# Shaping a minibinder for an M41 peptidase domain

The target is a peptidase M41 domain-containing protein from Flavobacteriales. Its site combines exposed strand edges, which offer backbone hydrogen bonds, with helical surfaces carrying greasy and charged patches. The binder has 63 residues, with two helices between two short strands.

Target sequence: MLEQYRKTAFHESGHIAMTYFAEYSCQEVEVLVSGDGKTIMNYGNDLLLISAITNCIEYPEMFNNLPQSTKLSSPQVAYKVSLILLAGSISESIHLNNGIVDGDMEVELSGPDLIRVQNIDKLLSSIFKNHPSDFIQDNMQNVMMTFSIPEIWNSISVLAEAILNKEDMKLTRQEIEDVLLRTDYFEHIKKYM

Starting binder: MKIIDKGFKTEEKREEFFKREEELRKKALEFFKELLAAKSDEEIDEVLKKLKDSDIEIPLESQ

Predicted structure:
Amino acid sequence: MLEQYRKTAFHESGHIAMTYFAEYSCQEVEVLVSGDGKTIMNYGNDLLLISAITNCIEYPEMFNNLPQSTKLSSPQVAYKVSLILLAGSISESIHLNNGIVDGDMEVELSGPDLIRVQNIDKLLSSIFKNHPSDFIQDNMQNVMMTFSIPEIWNSISVLAEAILNKEDMKLTRQEIEDVLLRTDYFEHIKKYM
Amino acid sequence: MKIIDKGFKTEEKREEFFKREEELRKKALEFFKELLAAKSDEEIDEVLKKLKDSDIEIPLESQ
Repeated sequence: MLEQYRKTAFHESGHIAMTYFAEYSCQEVEVLVSGDGKTIMNYGNDLLLISAITNCIEYPEMFNNLPQSTKLSSPQVAYKVSLILLAGSISESIHLNNGIVDGDMEVELSGPDLIRVQNIDKLLSSIFKNHPSDFIQDNMQNVMMTFSIPEIWNSISVLAEAILNKEDMKLTRQEIEDVLLRTDYFEHIKKYM
Repeated sequence: MKIIDKGFKTEEKREEFFKREEELRKKALEFFKELLAAKSDEEIDEVLKKLKDSDIEIPLESQ
């Protein structure tokens, strides 16, 4: 179970790191006794658009009825969410490869994350004529390149250990942000923005 | 790099995921209906503020 908890903690820490890179925040993270993980997001004002993007397969007219300013931001928001969804599995894969990014590495995507990214890919391809056919692969490569940066990987690693060191394996928003601050995460990501 | 679809640990976990997705969709649909019914910029702003204040959670999960 300890190795399973560690894999899960790295998975969730990958989600968290990419969430803050995308300028969203997390409300909490938890590694359950079962070995499952859960991260609760705060998308702020983008929540309605993100809900539409992830669920539009069944209700495509809802995207067309969004306010114009929301629709203009939709490609960037969809890109951000796709990176966040892929980041958990990529962080876990890097951890299983001893913190080393290898261009030939296998990444096992969890069912929920893959389904949501595939739905985003399908929506964007249906709306935008120039949507790239390798959307998922490109986003995975972008996450891998980001997490290969030593200072960013250090923040992910420290965050994963902070989760495991809590008695209930749960961090609040403040505790998450405290780890990111003390590892200088926000200063390090400024270089790539 | 090679992508492998891990899927779900159990059928029960798959059912739980789709139940949660449906619940999120229904809640989001309520906000969409309010947005579509809004007749002024002030009403639109009120719906968006309500959504921001609603503490709607979209969890990221792993198994």

Every structure and outcome here is computed, and none is measured. Each round mutates the template, meaning the best design so far, and is judged against it.

## The terminal strands and their loops

Q: The binder's Met1 lies against target Val107, Met140 and Met144. What consequence does Met1Leu have for predicted binding?

A: Essentially none, so the template stays. Leucine loses Val107 but keeps both methionines and the backbone hydrogen bond to target Gly103. Either greasy side chain seems to serve.

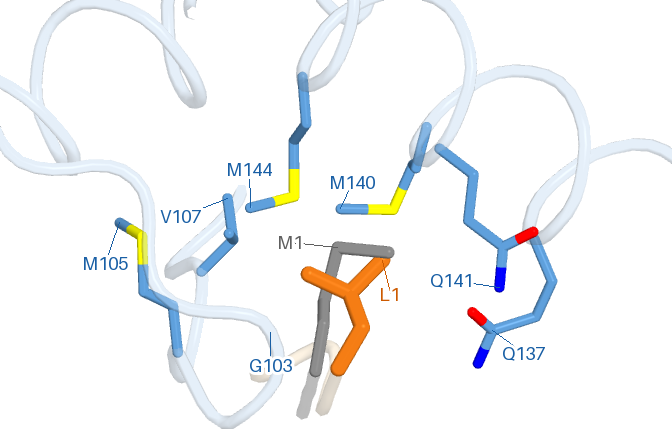
Met1Leu near target Gly103, Val107, Met140 and Met144, with the old side chain gray, the new one orange and target residues blue. Here and below, any dashes link polar atoms that lie close in one sampled model; the text goes by what most predictions agree on, which may be fewer bonds.

Q: The binder's Gly7 bonds to the backbone of target Gly111, Leu35 grazes target Leu48, and Ile56 rests on target Leu47. If our budget covers only improvements, does Gly7Tyr with Leu35Ala and Ile56Phe qualify?

A: It doesn't; predicted binding is flat. Tyr7 keeps the bond and reaches target Leu114, Phe56 adds target Ser51, and Ala35 has no lasting contact. Touching more surface need not help.

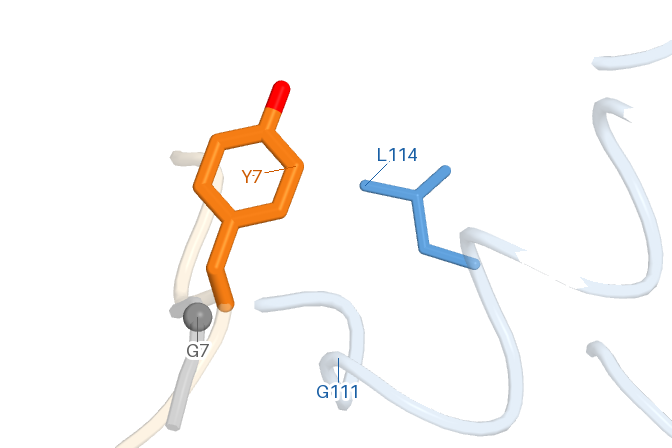
Gly7Tyr beside target Gly111 and Leu114.

Q: The binder's Glu57 leans on target Ile40. Which better describes Glu57Asp, a stronger binder than the template or a weaker one?

A: Neither; it is predicted to bind equivalently and is set aside. Aspartate keeps the charge but only brushes Ile40, suggesting that this contact contributes little.

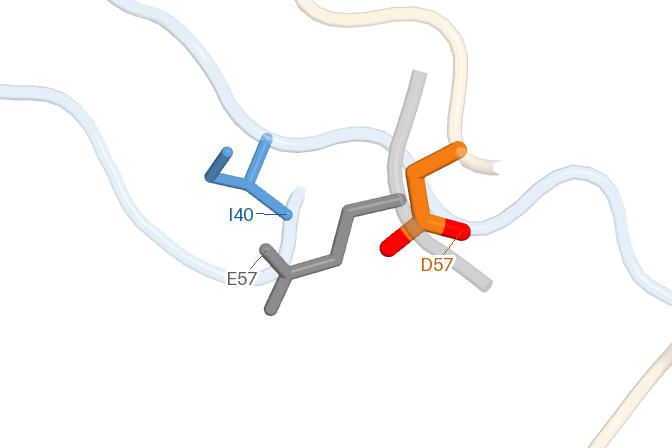
Glu57Asp beside target Ile40.

Q: The binder's Ile4 lies along target Glu106 and Glu108, pairing its backbone with Val107 and Leu109. Binder Lys13 forms a salt bridge with target Asp36, and Gln63 skims target Gln4 and Asp36. What do Ile4Arg, Lys13His and Gln63Gly together do to the interaction?

A: They loosen it in the prediction and are dropped. No reliable pose emerges, so there are no new contacts to read. Losing a strand-favoring isoleucine or the lysine's charge could be responsible.

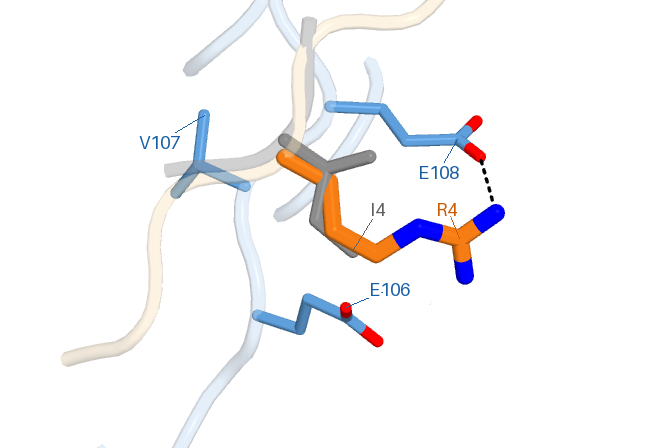
Ile4Arg beside target Glu106, Val107 and Glu108.

## The first helix and its neighbors

Q: The binder's Phe32 sits among target Leu48, Ala52, Met62 and Leu66. Does Phe32Leu strengthen the binder's hold?

A: Yes, predicted binding strengthens, and this becomes the template. Leu32 keeps only Leu48 and Ala52, but binder Leu36 takes over Met62 and Leu66, while binder Leu35 settles against target Leu48. The smaller side chain probably lets the whole helix fit better.

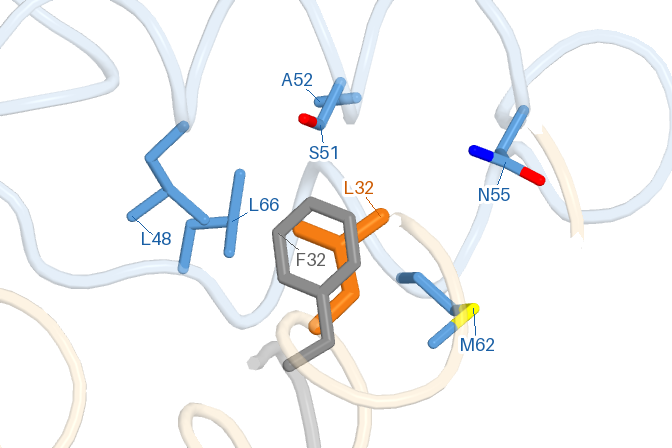
Phe32Leu among target Leu48, Ala52, Met62 and Leu66.

Q: Earlier in that helix, Phe17 covers target Pro112 and Ile115. What follows from Phe17Val?

A: Predicted binding becomes weaker, so phenylalanine stays. Valine touches Pro112 but loses Ile115. It is probably too short to cover this hydrophobic patch, and it also suits helices less well.

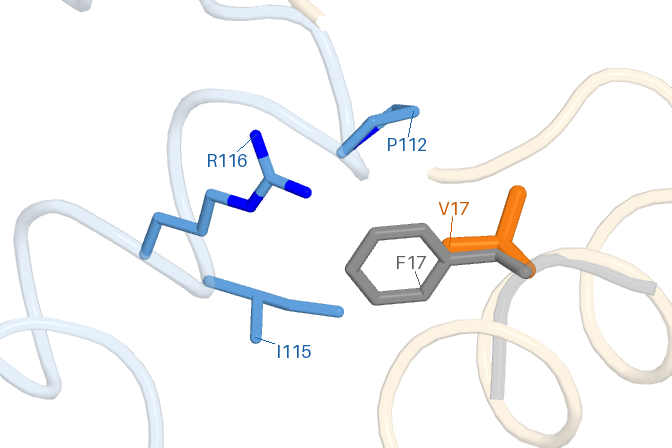
Phe17Val near target Pro112, Ile115 and Arg116.

Q: The binder's Ile3 contacts target Leu109 and Met140, Phe18 contacts target Ile115, and Arg25 meets target Asn55 and forms a salt bridge with Glu58. Would Ile3Asn with Phe18Tyr and Arg25Pro earn a place in our budget?

A: No; predicted binding falls sharply, and the binder cannot be placed with confidence. Asparagine brings a polar group to a greasy patch, while proline removes a charge and tends to break helices. Both are plausible causes, but no mutation is tested alone.

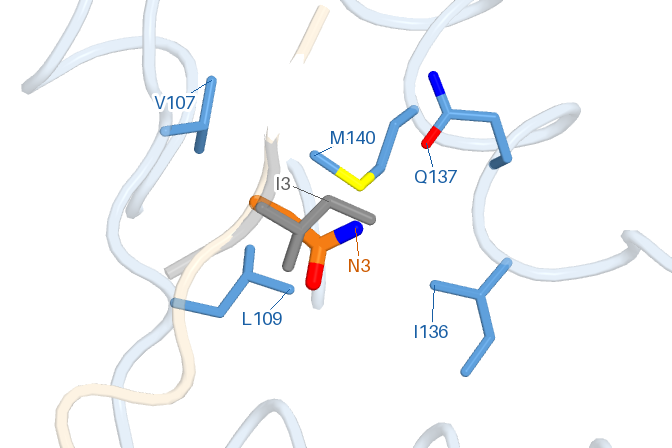
Ile3Asn near target Val107, Leu109 and Met140.

## The helices and the paired strands

Q: In the second helix, binder Leu48 grazes the target's own Leu48, and Leu51 contacts target Leu47 and Leu48. Binder Ser62 touches target His11 and hydrogen-bonds to Glu12 and Gly37. Is the variant with Leu48Lys, Leu51Phe and Ser62Ala stronger or weaker?

A: It is a stronger binder by prediction, and all three carry forward. Lys48 brushes target Ser69 and Thr70, and Phe51 rests on target Leu48. Ala62 still touches His11 and bonds to Glu12 and Gly37 through its backbone, so the hydroxyl seems dispensable. Binder Glu21 and Leu24 also gain hydrogen bonds to target Asn55 and Ser51, respectively. The credit belongs to the set.

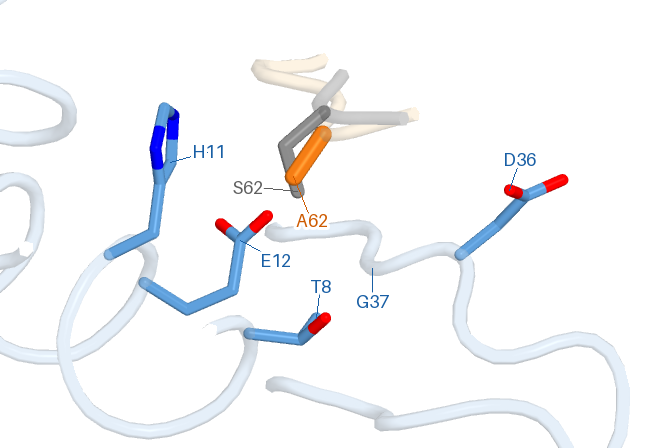
Ser62Ala near target His11, Glu12 and Gly37.

Q: The binder's Lys2 lies beside target Glu106, pairing its backbone with Met105 and Val107. Binder Phe17 now covers target Pro112, Ile115 and Arg116. What do Lys2Leu and Phe17Leu do to the interaction?

A: They loosen it greatly in the model, leaving no trustworthy pose, and are discarded. The valine result makes losing the ring suspect, but removing a positive charge beside Glu106 may also matter.

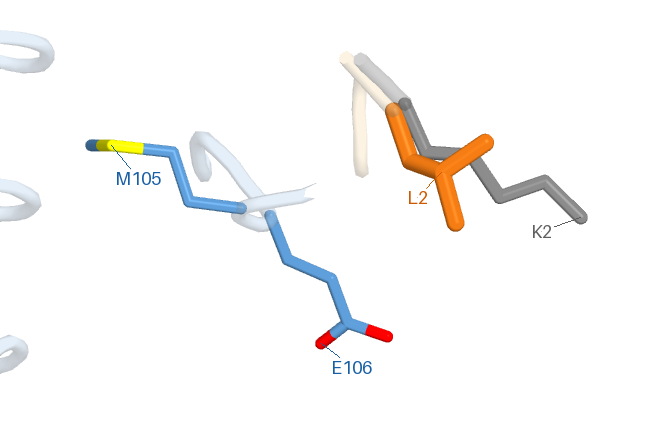
Lys2Leu beside target Met105 and Glu106.

Q: The binder's Leu35 now rests on target Leu66. Does Leu35Arg strengthen the hold?

A: No, predicted binding gets far weaker, and leucine stays. Arginine finds no stable partner, and the new bonds from binder Glu21 and Leu24 disappear. Alanine was tolerated here in an earlier combination, when Leu35 made little contact. Either the leucine has since become important, or a long, charged side chain unsettles the helix's fit.

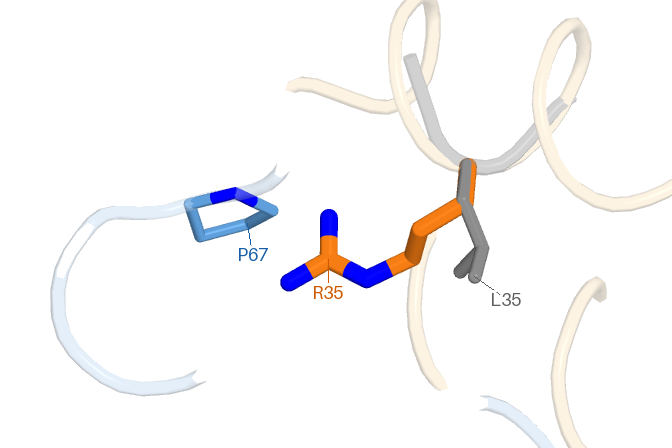
Leu35Arg near target Pro67, with the old binder laid onto the new pose.

Q: The binder's Met1 contacts target Val107, Met140, Gln141 and Met144. Binder Pro59 touches target Lys38 and accepts a backbone hydrogen bond from Arg116. What consequence does Met1Leu with Pro59Ile have?

A: Predicted binding becomes stronger, giving a new template. Leu1 keeps both methionines and adds a backbone bond to target Gln137. Ile59 keeps proline's contacts, while neighboring Ile58 gains backbone pairing with target Met41 and contacts with Met41 and Tyr43. Isoleucine probably makes a more regular strand. The earlier neutral Met1Leu also points toward position 59, though that test used another template.

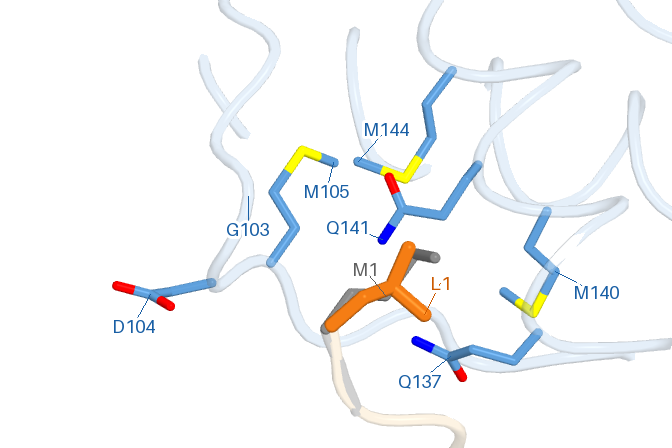
Met1Leu near target Gly103, Gln137, Met140 and Met144.

Q: The binder's Ile59 meets target Lys38 and Arg116, and Ala62 meets target His11, Glu12 and Gly37. Does Ile59Pro with Ala62Ser qualify as an improvement?

A: It doesn't; predicted binding goes down, and the template stands. Serine regains its side-chain hydrogen bonds and proline keeps the same partners, but binder Ile58 loses Met41 and Tyr43. This supports the strand explanation without isolating it.

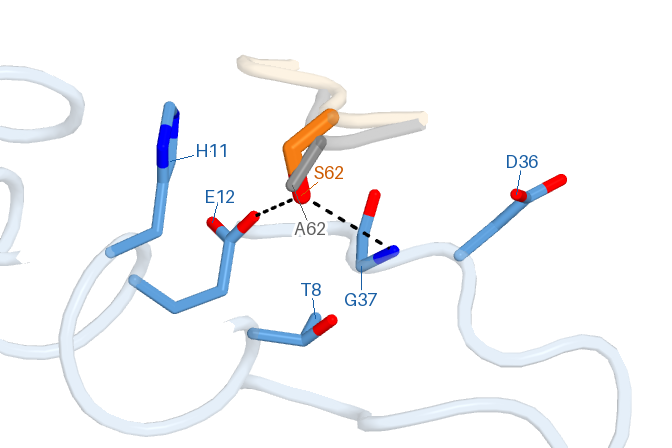
Ala62Ser near target His11, Glu12 and Gly37.

## The helical face and its rim

Q: The binder's Arg25 touches target Asn55, forms a salt bridge with Glu58 and hydrogen-bonds to Tyr59. Binder Asp41 and Lys49 have no regular target partners. Does Arg25Lys with Asp41Glu and Lys49Ser make a stronger binder or a weaker one?

A: Neither; predicted binding is equivalent, so nothing is kept. Lys25 loses the Tyr59 bond but retains Asn55 and the salt bridge, suggesting that a long, positive side chain suffices. Glu41 skims target Ser69, and Ser49 stays clear.

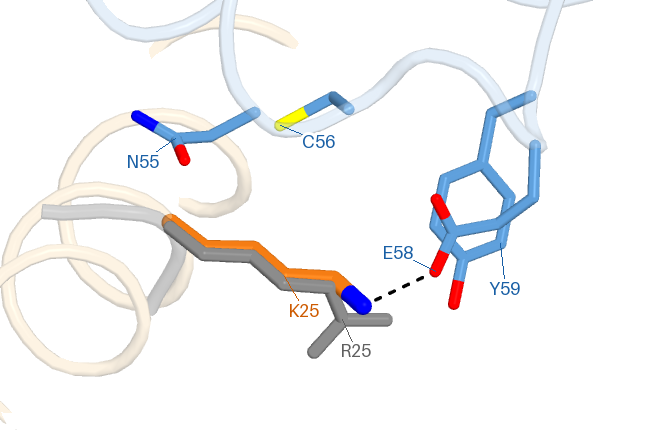
Arg25Lys near target Asn55, Glu58 and Tyr59.

Q: The binder's Asp53 makes no lasting target contact, while Ile56 lies against target Leu47 and Leu48. What do Asp53Asn and Ile56Ala do to the interaction?

A: Nothing notable; the modelled interaction holds, and the template is unchanged. Asn53 remains free, and Ala56 only grazes Leu47. With phenylalanine also tolerated earlier, position 56 appears permissive.

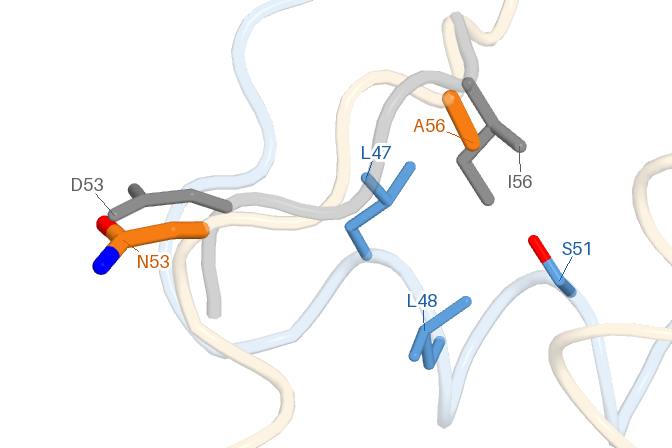
Ile56Ala and Asp53Asn with target Leu47, Leu48 and Ser51.

Q: The binder's Phe31 rests on target Leu48, and Lys52 brushes target Asn45. Does Phe31Ser with Lys52Ala strengthen the hold?

A: Yes, predicted binding strengthens, and both are kept. Ser31 still touches Leu48, and Ala52 lightly meets target Gly44, Asn45 and Leu47. Binder Lys48 gains a hydrogen bond to target Thr70, Phe51 reaches Leu47, and Leu24 contacts Ser51, although a few other contacts lapse. Less bulk may let the helices settle, but neither mutation can claim the gain alone.

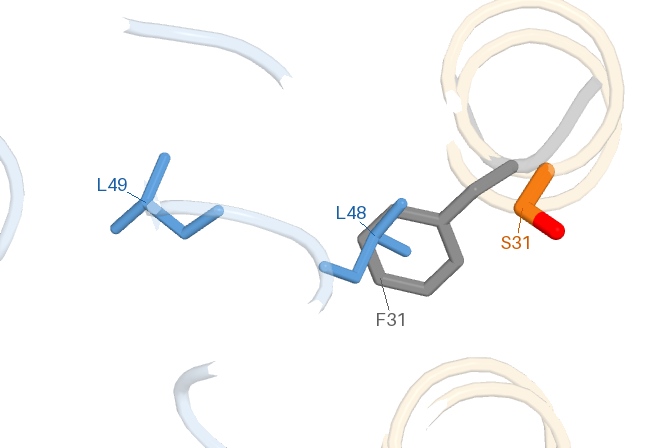
Phe31Ser beside target Leu48 and Leu49.

## What this target wants

That variant is the best overall, with a confidently modelled interface and far better predicted binding than the start. It carries Met1Leu, Phe31Ser, Phe32Leu, Leu48Lys, Leu51Phe, Lys52Ala, Pro59Ile and Ser62Ala.

Final binder: LKIIDKGFKTEEKREEFFKREEELRKKALESLKELLAAKSDEEIDEVKKKFADSDIEIILEAQ

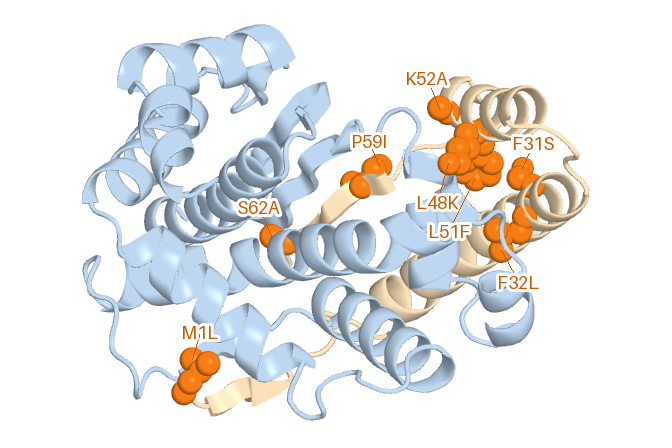
The final complex, with the target pale blue, the binder pale orange and side chains that differ from the start as orange spheres.

The predictions favor backbone pairing at both ends of the binder: the first strand along target Met105 to Leu109, and the second along Gly37 to Met41. The best design supports this with isoleucines at binder positions 3, 4, 58 and 59 and ends its second strand with alanine at 62.

Between the strands, they favor Phe17 over target Pro112 and Ile115, and leucines at binder positions 32, 35 and 36 against the patch around target Met62 and Leu66. Arginine or lysine suits position 25, opposite target Glu58. Lys48, Phe51 and small residues at 31 and 52 are favored as parts of combinations, while positions 1, 56 and 57 tolerate the substitutions tried.

The clearest things to avoid are valine at 17 and arginine at 35, and phenylalanine at 32 fares less well than leucine. On evidence from combinations only, the predictions also discourage proline at 25 or 59, polar replacements at 3 or 4, and giving up the lysines at 2 and 13.